Researcher: A phenylalanine on a strand stands out at this site, next to a loop and a helix carrying acidic side chains. The target is a bacterial nucleotidyltransferase domain-containing protein: MIGLSQKELEILKEVFKKFDNIKEVILFGSRALGKHRPSSDIDLAIKGNVDINTLSKLKFTLEEDTNLPYFFDVVIYDNLDNLELKKHIDEFGKRIL

The starting antibody Fv is: VH: QVQLLESGAVLARPGTSVKISCKASGFTSKHPIMHWVKQRPGQGLEWIGGNKVGNGATMYDPKFQGRVTITADTSTSTVFMELSSLRSEDTAVYYCARQERNALAYWGQGTLVTVSS VL: DIQMTQSPSSLSASVGDRVTITCKASQDVYNILSWYQQKPEKAPKSLIYYADELEDGVPSRFSGSGSGTDYTLTISSLQPEDFATYYCLQLYSTPLTFGGGTKVEIK

This is the structural model for those sequences.
């Protein structure tokens, strides 16, 4: 579906739960459109009481502290100035938290 | 004591391939992310690609896509970079580097690859 | 791709001078930017990560600052061992991209 196994999705959710200040996580980009390759990055938008420190810690936790075979691009939804990206996330994003 | 040790200098002919290695020792992390960086003589640093050693996930700069292959042998804690169809502009020092907390915290000593006509 | 524009490309300074080097990113890199020092014939050495955090063993005369697209490395009082080339690197998104480098030379 989005190219993640149920086990992988559970690992992601366990990481997200470590961040009390993250209220929503939305998967977007090629995986949300079903146009991804196996090596495609995972694009995540985070919402909540979040800042760039949260973004940085989430990114390196996912990449460096798990055995997930992915690289992650993380954005803070409320900080986005790119209206086309916001529209994409709103229309095609898949909520995973 | 942590160390990244790269293989020795290589002299190669145009159109051939080279495979260089980077052996890690003294690290305790189980999920290393390793990178390769190119530096031509008198020039700046250029990222080639990287991989998650434990699972083989890789990313390449598009300008190297199709000519570079990054692999790993977890039993020996060694990462490899193979560059094919060598050209004169591939003459450079190639560094391996280990990512920690979103930075390239540790670097190998560099491997000089010379492509002679 | 995120372009990193580093300036100046070179500078000449005296021991004791305050030196400032800048990197401008083509988009926000969320402080996921690091600074490296390289001496001739040597591998780069990590100085600063996450825009402003000093690596262990790096002298306190080095500091990083900035946010968004604009980042600065400062050497508060230049020492003889600081004559080197300095690079920034964004690690927010692949491809990872370095600034063009700043060569710091003795006056």
């Amino acid at each position: 579906m989005i190219g993640l196994s149920q086990k992988e999705l559970e690992i992601l959710k366990e990481v997200f739960k470590k961040f009390d200040n993250i209220k929503e996580v939305i998967l977007f980009g090629s995986r949300a459109l079903g146009k991804h390759r196996p090596s495609s990055d995972i694009d995540l938008a985070i919402k909540g009481n979040v800042d760039i420190n949260t973004l940085s810690k989430l990114k390196f936790t996912l990449e460096e502290d798990t055995n997930l075979p992915y690289f992650f691009d993380v954005v803070i939804y409320d900080n986005l100035d790119n209206l086309e990206l916001k529209k994409h996330i709103d229309e095609f994003g898949k909520r995973i938290l | 004591q942590v160390q990244l040790l790269e293989s020795g200098a290589v002299l190669a002919r145009p159109g051939t391939s080279v495979k260089i290695s980077c052996k890690a020792s003294g690290f305790t992390s189980k999920h290393p992310i390793m990178h390769w960086v190119k530096q031509r003589p008198g020039q700046g640093l250029e990222w080639i690609g990287g991989n998650k050693v434990g699972n083989g996930a890789t990313m390449y700069d598009p300008k190297f896509q199709g000519r570079v292959t990054i692999t790993a042998d977890t039993s020996t804690s060694t990462v490899f970079m193979e560059l094919s169809s060598l050209r004169s502009e591939d003459t450079a020092v190639y560094y391996c580097a280990r990512q920690e907390r979103n930075a390239l915290a540790y670097w190998g000593q560099g491997t000089l690859v010379t492509v002679s006509s | 791709d995120i372009q990193m524009t580093q300036s100046p490309s070179s500078l000449s300074a005296s021991v004791g001078d305050r030196v400032t080097i800048t990197c401008k990113a083509s988009q926000d890199v969320y402080n996921i930017l690091s600074w490296y020092q390289q001496k001739p014939e040597k591998a780069p050495k990590s100085l600063i990560y996450y825009a402003d955090e000093l690596e262990d063993g790096v002298p306190s005369r080095f500091s990083g600052s900035g946010s968004g697209t604009d980042y600065t490395l400062t050497i508060s009082s230049l020492q003889p061992e600081d004559f080197a080339t300095y690079y920034c690197l964004q690690l927010y998104s692949t491809p990872l991209t370095f600034g063009g480098g700043t060569k710091v030379e003795i006056k």

How do they meet?

Modeller: Nothing here comes from an assay; the structures and all effects on binding are predictions. Numbering is sequential along each chain. Antibody residues are marked heavy or light, and all others are the target's.

That phenylalanine, Phe71, touches heavy Ile33, Lys52 and Met59. The heavy chain also follows the Thr66 to Pro69 loop and hydrogen bonds to Glu64. The light chain lies along the helix from Ile52 to Lys59 and reaches Val74.

Researcher: Should heavy G54A and A57P with light Y50K be avoided?

Modeller: Yes, predicted binding drops sharply. Light Tyr50 hydrogen bonds to Ile52 and Asn53 and rests against Ser56, whereas lysine only grazes Ser56. Heavy Pro57 keeps Pro69 and adds Ser39, while heavy Ala54 has no lasting contact. Losing the ring may be the cost, but the mutations aren't separated. The starting design remains the parent, the best so far.

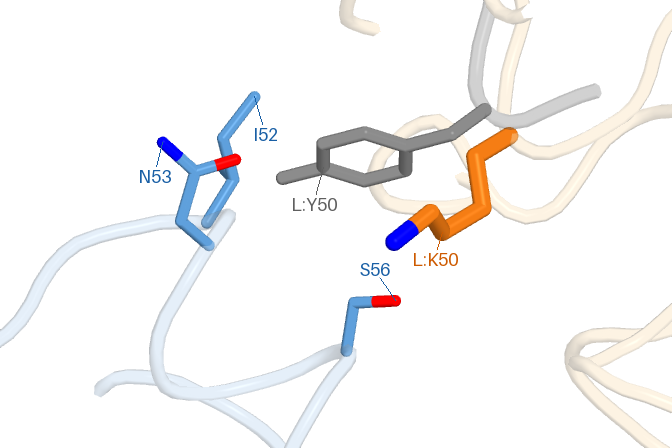
Light Y50K near Ile52, Asn53 and Ser56, with the old side chain gray, the new one orange and target residues blue. Each close-up shows one of several predicted models, with close polar atoms joined by dashes; some don't hold up in repeat predictions, and the text doesn't count them.

Researcher: Up, down or flat: binding after heavy M59R and light I32L?

Modeller: Far down in the prediction, so neither is kept. Heavy Arg59 still touches Phe71 and forms salt bridges with Asp41 and Asp73, but it also approaches the positive Lys59. Light Leu32 keeps isoleucine's contacts with Ser56 and Lys59. Repulsion, or the cost of stripping water from charged groups, may outweigh the bridges.

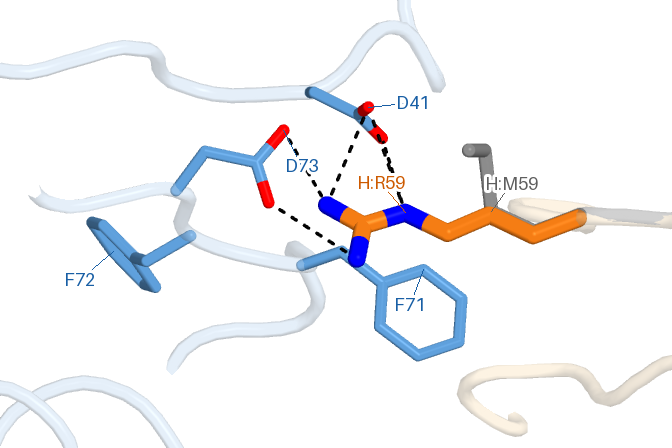
Heavy M59R near Asp41, Phe71 and Asp73, with the old binder laid onto the new pose.

Researcher: Does light Y30W with L91H outperform the parent?

Modeller: It does, by a wide predicted margin, and becomes the new parent. In the first light-chain loop, Tyr30 packs only against Leu55. Tryptophan spreads over Ile52, Leu55, Val75, Ile76, Asn79 and Leu80, a mostly hydrophobic patch suited to a broad ring. Light position 91 only brushes Lys59 either way, so I infer that tryptophan contributes more.

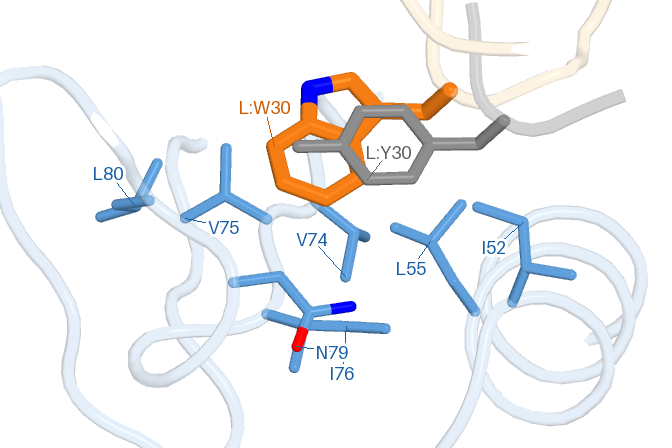
Light Y30W among Ile52, Leu55, Val75, Ile76, Asn79 and Leu80.

Researcher: Does heavy H31Y with light T94S help or hurt?

Modeller: It helps predicted binding, and both carry forward. In the first heavy-chain loop, His31 covers Thr66 and Asn67; tyrosine extends that to Glu64 and Asp65. Its longer ring probably fits this polar turn better. Light position 94 stays at the fringe of Asp41.

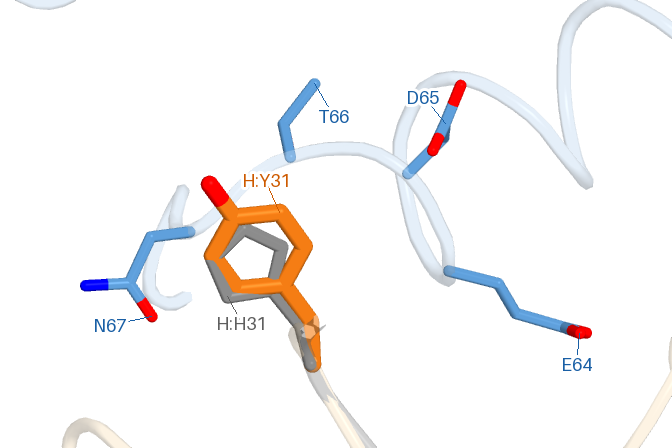
Heavy H31Y beside Glu64, Asp65, Thr66 and Asn67.

Researcher: Heavy I33T with light S94L: good idea or bad idea?

Modeller: Neither, really. Predicted binding holds steady, and the parent stays. Heavy Thr33 gives up isoleucine's packing against Glu63 and Phe71, and heavy Met59 leaves Phe71 too. However, light Leu94 and His91 now reach that ring, so cover from one chain may replace cover from the other.

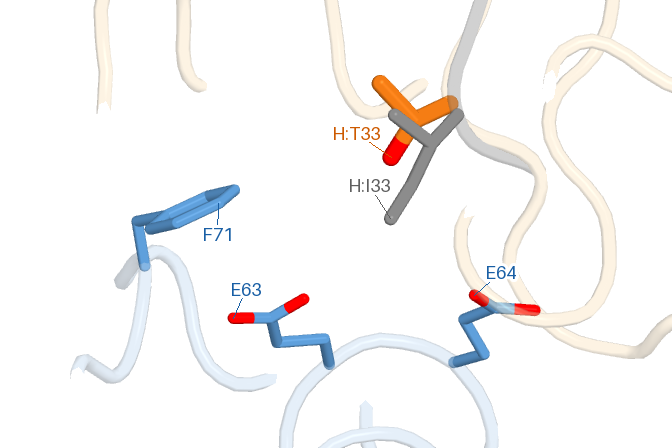
Heavy I33T near Glu63, Glu64 and Phe71.

Researcher: Should heavy K52L with light Y92D be avoided?

Modeller: Yes, modelled binding falls, and both are dropped. Heavy Lys52 donates hydrogen bonds to the backbone of Glu63, Thr66 and Leu68, which leucine's side chain cannot do. The antibody adopts a different pose, with heavy Leu52 against Ile52 and Leu55. Light Asp92 pairs with Lys57, abandoning tyrosine's contacts with Lys59, Asp73 and Val74.

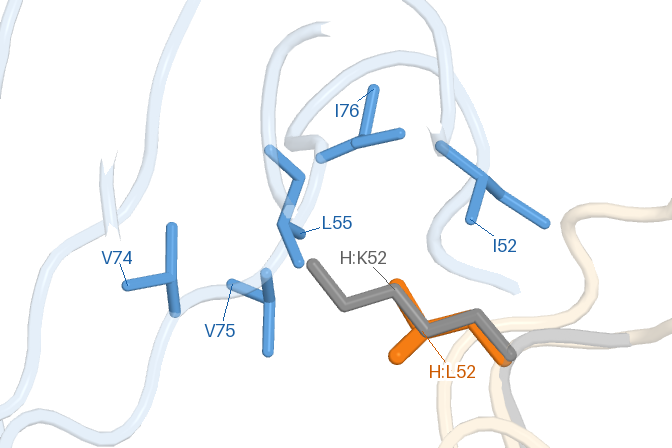
Heavy K52L near Ile52 and Leu55, with the old binder laid onto the new pose.

Researcher: Up, down or flat after heavy Q99W and light I32L?

Modeller: Predicted binding is steeply down, so the parent stands. Heavy Gln99, in the third loop, hydrogen bonds to Glu64, and light Ile32 sits against Leu55, Ser56 and Lys59. Tryptophan may crowd the polar contact, but the variant has no reliable pose from which to read a cause.

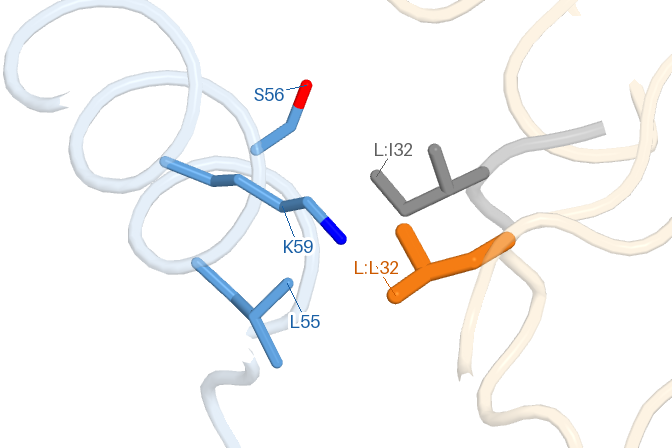
Light I32L near Leu55, Ser56 and Lys59.

Researcher: Is it correct that heavy Y31H with light N31S beats the parent?

Modeller: No, it is predicted to underperform and is set aside. Heavy His31 hydrogen bonds to Asn67 and keeps Thr66, but loses Glu64 and Asp65. Light Ser31 has little of asparagine's contact with Ile52. Both side chains shrink, and the reduced coverage plausibly outweighs the new bond.

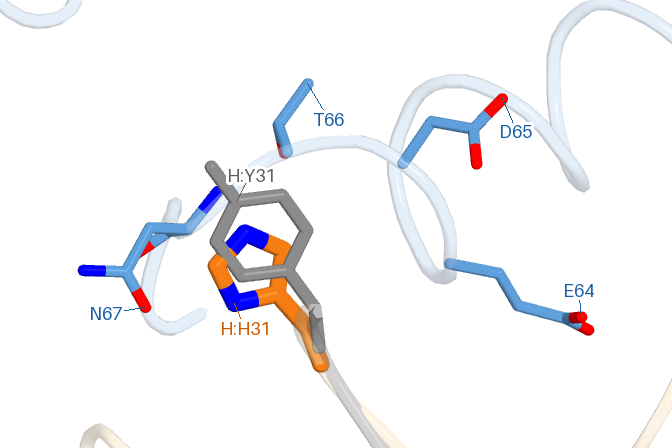
Heavy Y31H beside Glu64, Asp65, Thr66 and Asn67.

Researcher: Does heavy Q99K with light W30F help or hurt?

Modeller: It hurts badly in the prediction, and neither is retained. Heavy Lys99 replaces glutamine's hydrogen bond with salt bridges to Glu63 and Glu64. Light Phe30 holds only Leu55 of the patch that tryptophan covers. The lost packing is a likely cause, though lysine may carry its own cost.

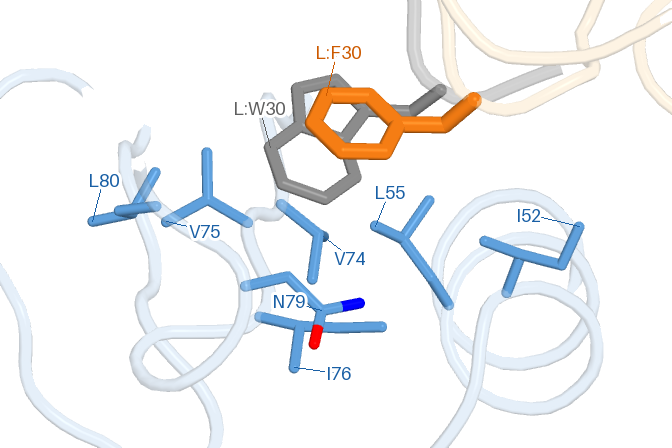
Light W30F near Ile52, Leu55, Val75, Ile76, Asn79 and Leu80.

Researcher: Heavy I33Y with light W30I: good or bad for binding?

Modeller: Bad; expected binding plunges, and the parent is unchanged. No dependable pose emerges. Isoleucine may be too small for light Trp30's patch, and tyrosine too bulky where heavy Ile33 meets Glu63 and Phe71, but both explanations are conjecture.

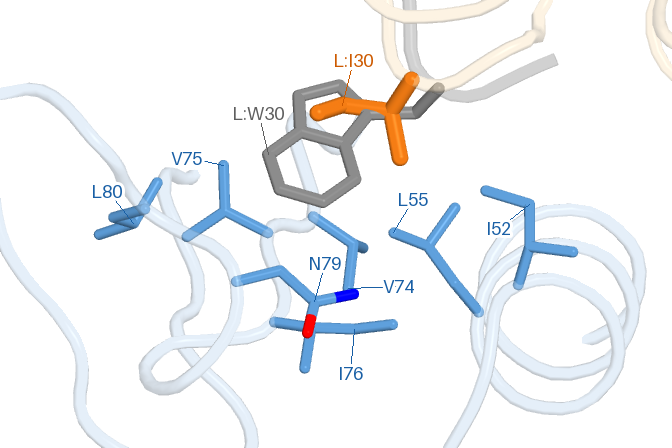
Light W30I near Ile52, Leu55, Val75, Ile76, Asn79 and Leu80.

Researcher: Should heavy Y31K with light Y92L be avoided?

Modeller: Yes, computed binding falls a long way, so both are discarded. Heavy Lys31 loses tyrosine's spread along Glu64 to Asn67 and just skims Asn67, despite the attractive negative charges nearby. Light Leu92 keeps the backbone bond to Lys59 but lets go of Asp73 and Val74. Either loss could contribute.

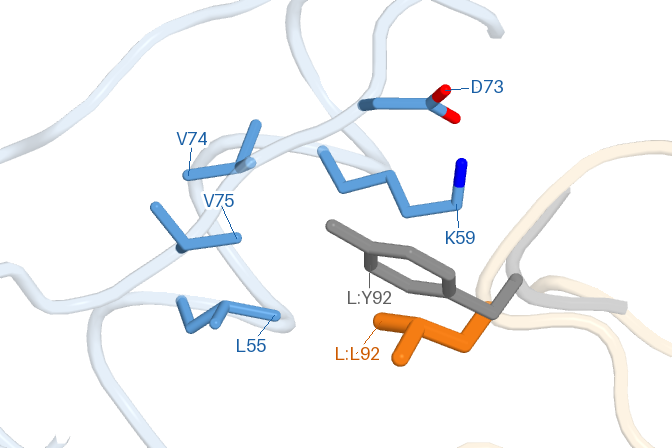
Light Y92L near Lys59, Asp73 and Val74.

Researcher: Up, down or flat with heavy Q99Y, heavy R101T and light W30Y?

Modeller: Far down, by prediction, and none carries forward. In the parent, heavy Gln99 and the backbone of heavy Arg101 bond to Glu64, heavy Arg101 lies against Phe60, and light Trp30 covers the hydrophobic patch. Both chains' footholds change together, and the pose is too uncertain to apportion the loss.

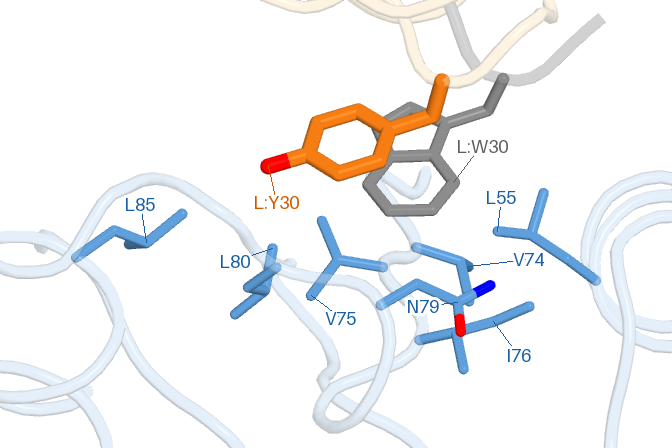
Light W30Y near Leu55, Val75, Ile76, Asn79 and Leu80.

Researcher: Does heavy G54D with light H91N and Y92S outperform the parent?

Modeller: Yes, it is predicted to bind better and takes over as parent. Light Asn91 now makes a backbone hydrogen bond to Lys59, as light Tyr92 did. Light Ser92 gives up the hold on Asp73 and Val74, so that ring appears dispensable here. Heavy Asp54, like glycine, hardly meets Asn67. Heavy Lys52 trades a backbone bond from Thr66 to Tyr70. These contacts don't clearly explain the gain.

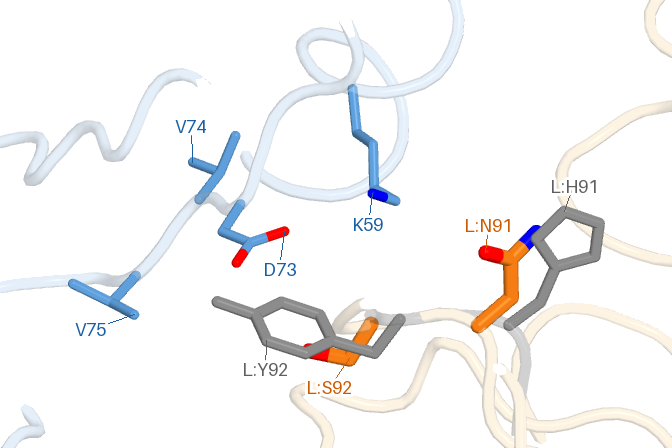
Light Y92S and H91N near Lys59, Asp73 and Val74.

Researcher: Does heavy K52L with light S93E help or hurt?

Modeller: It hurts predicted binding severely, leaving no trustworthy pose, and the parent stays. Leucine cannot reproduce heavy Lys52's bonds to the backbone of Glu63, Leu68 and Tyr70. Light Ser93 hydrogen bonds to Asp73, which glutamate might repel. Both trials with heavy Leu52 disrupt the pose, suggesting that lysine anchors it, although each includes another mutation.

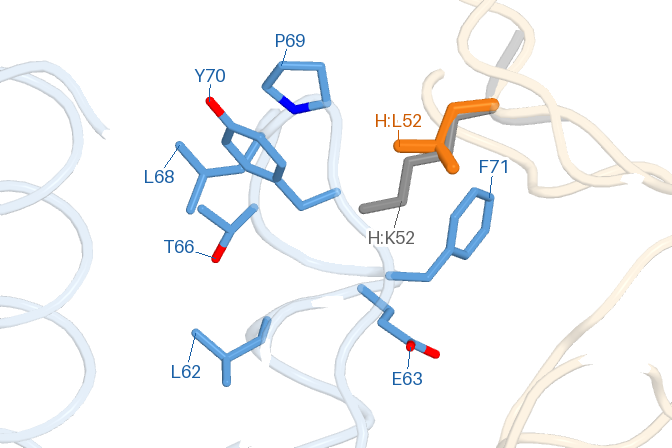
Heavy K52L near Glu63, Leu68, Tyr70 and Phe71, with the variant laid onto the earlier design's pose.

Researcher: Heavy M59L with light Y50E: good idea or bad idea?

Modeller: Bad idea; predicted binding drops, and neither is adopted. Heavy Leu59 still packs against Phe71, and light Glu50 keeps tyrosine's contact with Ser56 while adding a hydrogen bond. Farther off, heavy Asn102 loses its side-chain bonds to Glu63 and Glu64, though heavy Gln99 gains one to Glu63. That rearrangement may matter more than the local contacts.

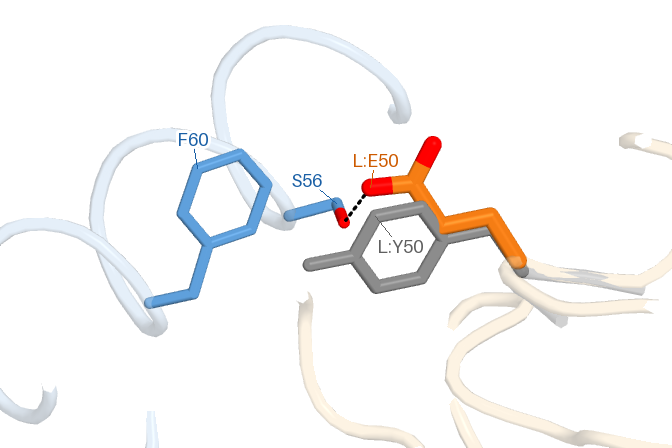
Light Y50E near Ser56 and Phe60.

Researcher: Should heavy N102S with light W30Y be avoided?

Modeller: Yes, modelled binding declines, so the parent is kept. Heavy Ser102 retains the backbone bond to Glu64 but loses asparagine's side-chain bonds to Glu63 and Glu64 and its packing against Lys59. Light Tyr30 covers Ile52, Leu55, Val75 and Ile76, yet misses Asn79 and Leu80. Both replacements seem to reach less of the target.

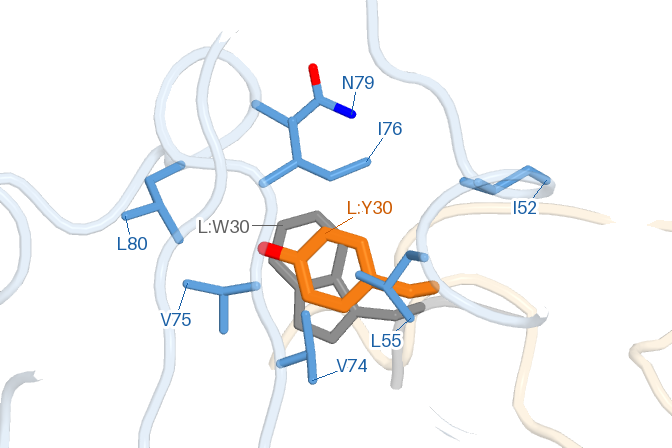
Light W30Y near Ile52, Leu55, Val75, Ile76, Asn79 and Leu80.

Researcher: Which design is best overall?

Modeller: The current parent, carrying heavy H31Y and G54D with light Y30W, L91N, Y92S and T94S. It has a confidently modelled interface and is predicted to bind far better than the start: VH: QVQLLESGAVLARPGTSVKISCKASGFTSKYPIMHWVKQRPGQGLEWIGGNKVDNGATMYDPKFQGRVTITADTSTSTVFMELSSLRSEDTAVYYCARQERNALAYWGQGTLVTVSS VL: DIQMTQSPSSLSASVGDRVTITCKASQDVWNILSWYQQKPEKAPKSLIYYADELEDGVPSRFSGSGSGTDYTLTISSLQPEDFATYYCLQNSSSPLTFGGGTKVEIK

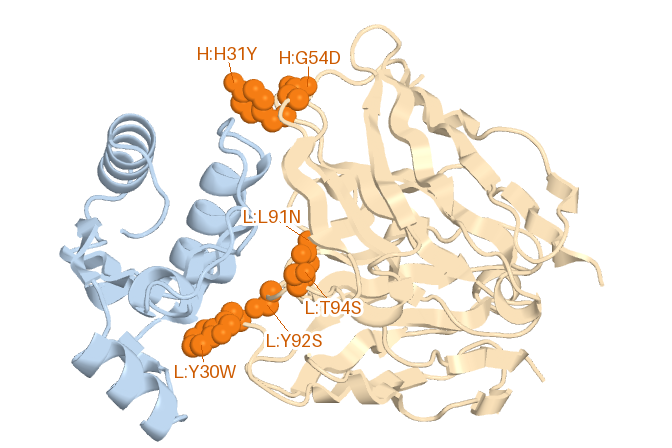
The final complex, with the target pale blue, the binder pale orange and side chains that differ from the start as orange spheres.

Researcher: What does this target want from a binder?

Modeller: The predictions favor broad aromatic rings in two places: tryptophan at light 30, over the patch around Leu55, Val75 and Leu80, and tyrosine at heavy 31, along Glu64 to Asn67. They favor lysine at heavy 52 to bond with the loop backbone, and neutral amides at heavy 99 and 102 facing Glu63 and Glu64. Phe71 suits hydrophobic cover, here from heavy Ile33 and Met59. Small polar residues work at light 91 to 93, near Lys59 and Asp73.

They disfavor variants that shrink those two rings, remove heavy Lys52, put an aromatic at heavy 99 or a charge at light 50. New salt bridges alone are no reason to expect tighter binding. Since every trial combines mutations, each of these preferences remains an inference.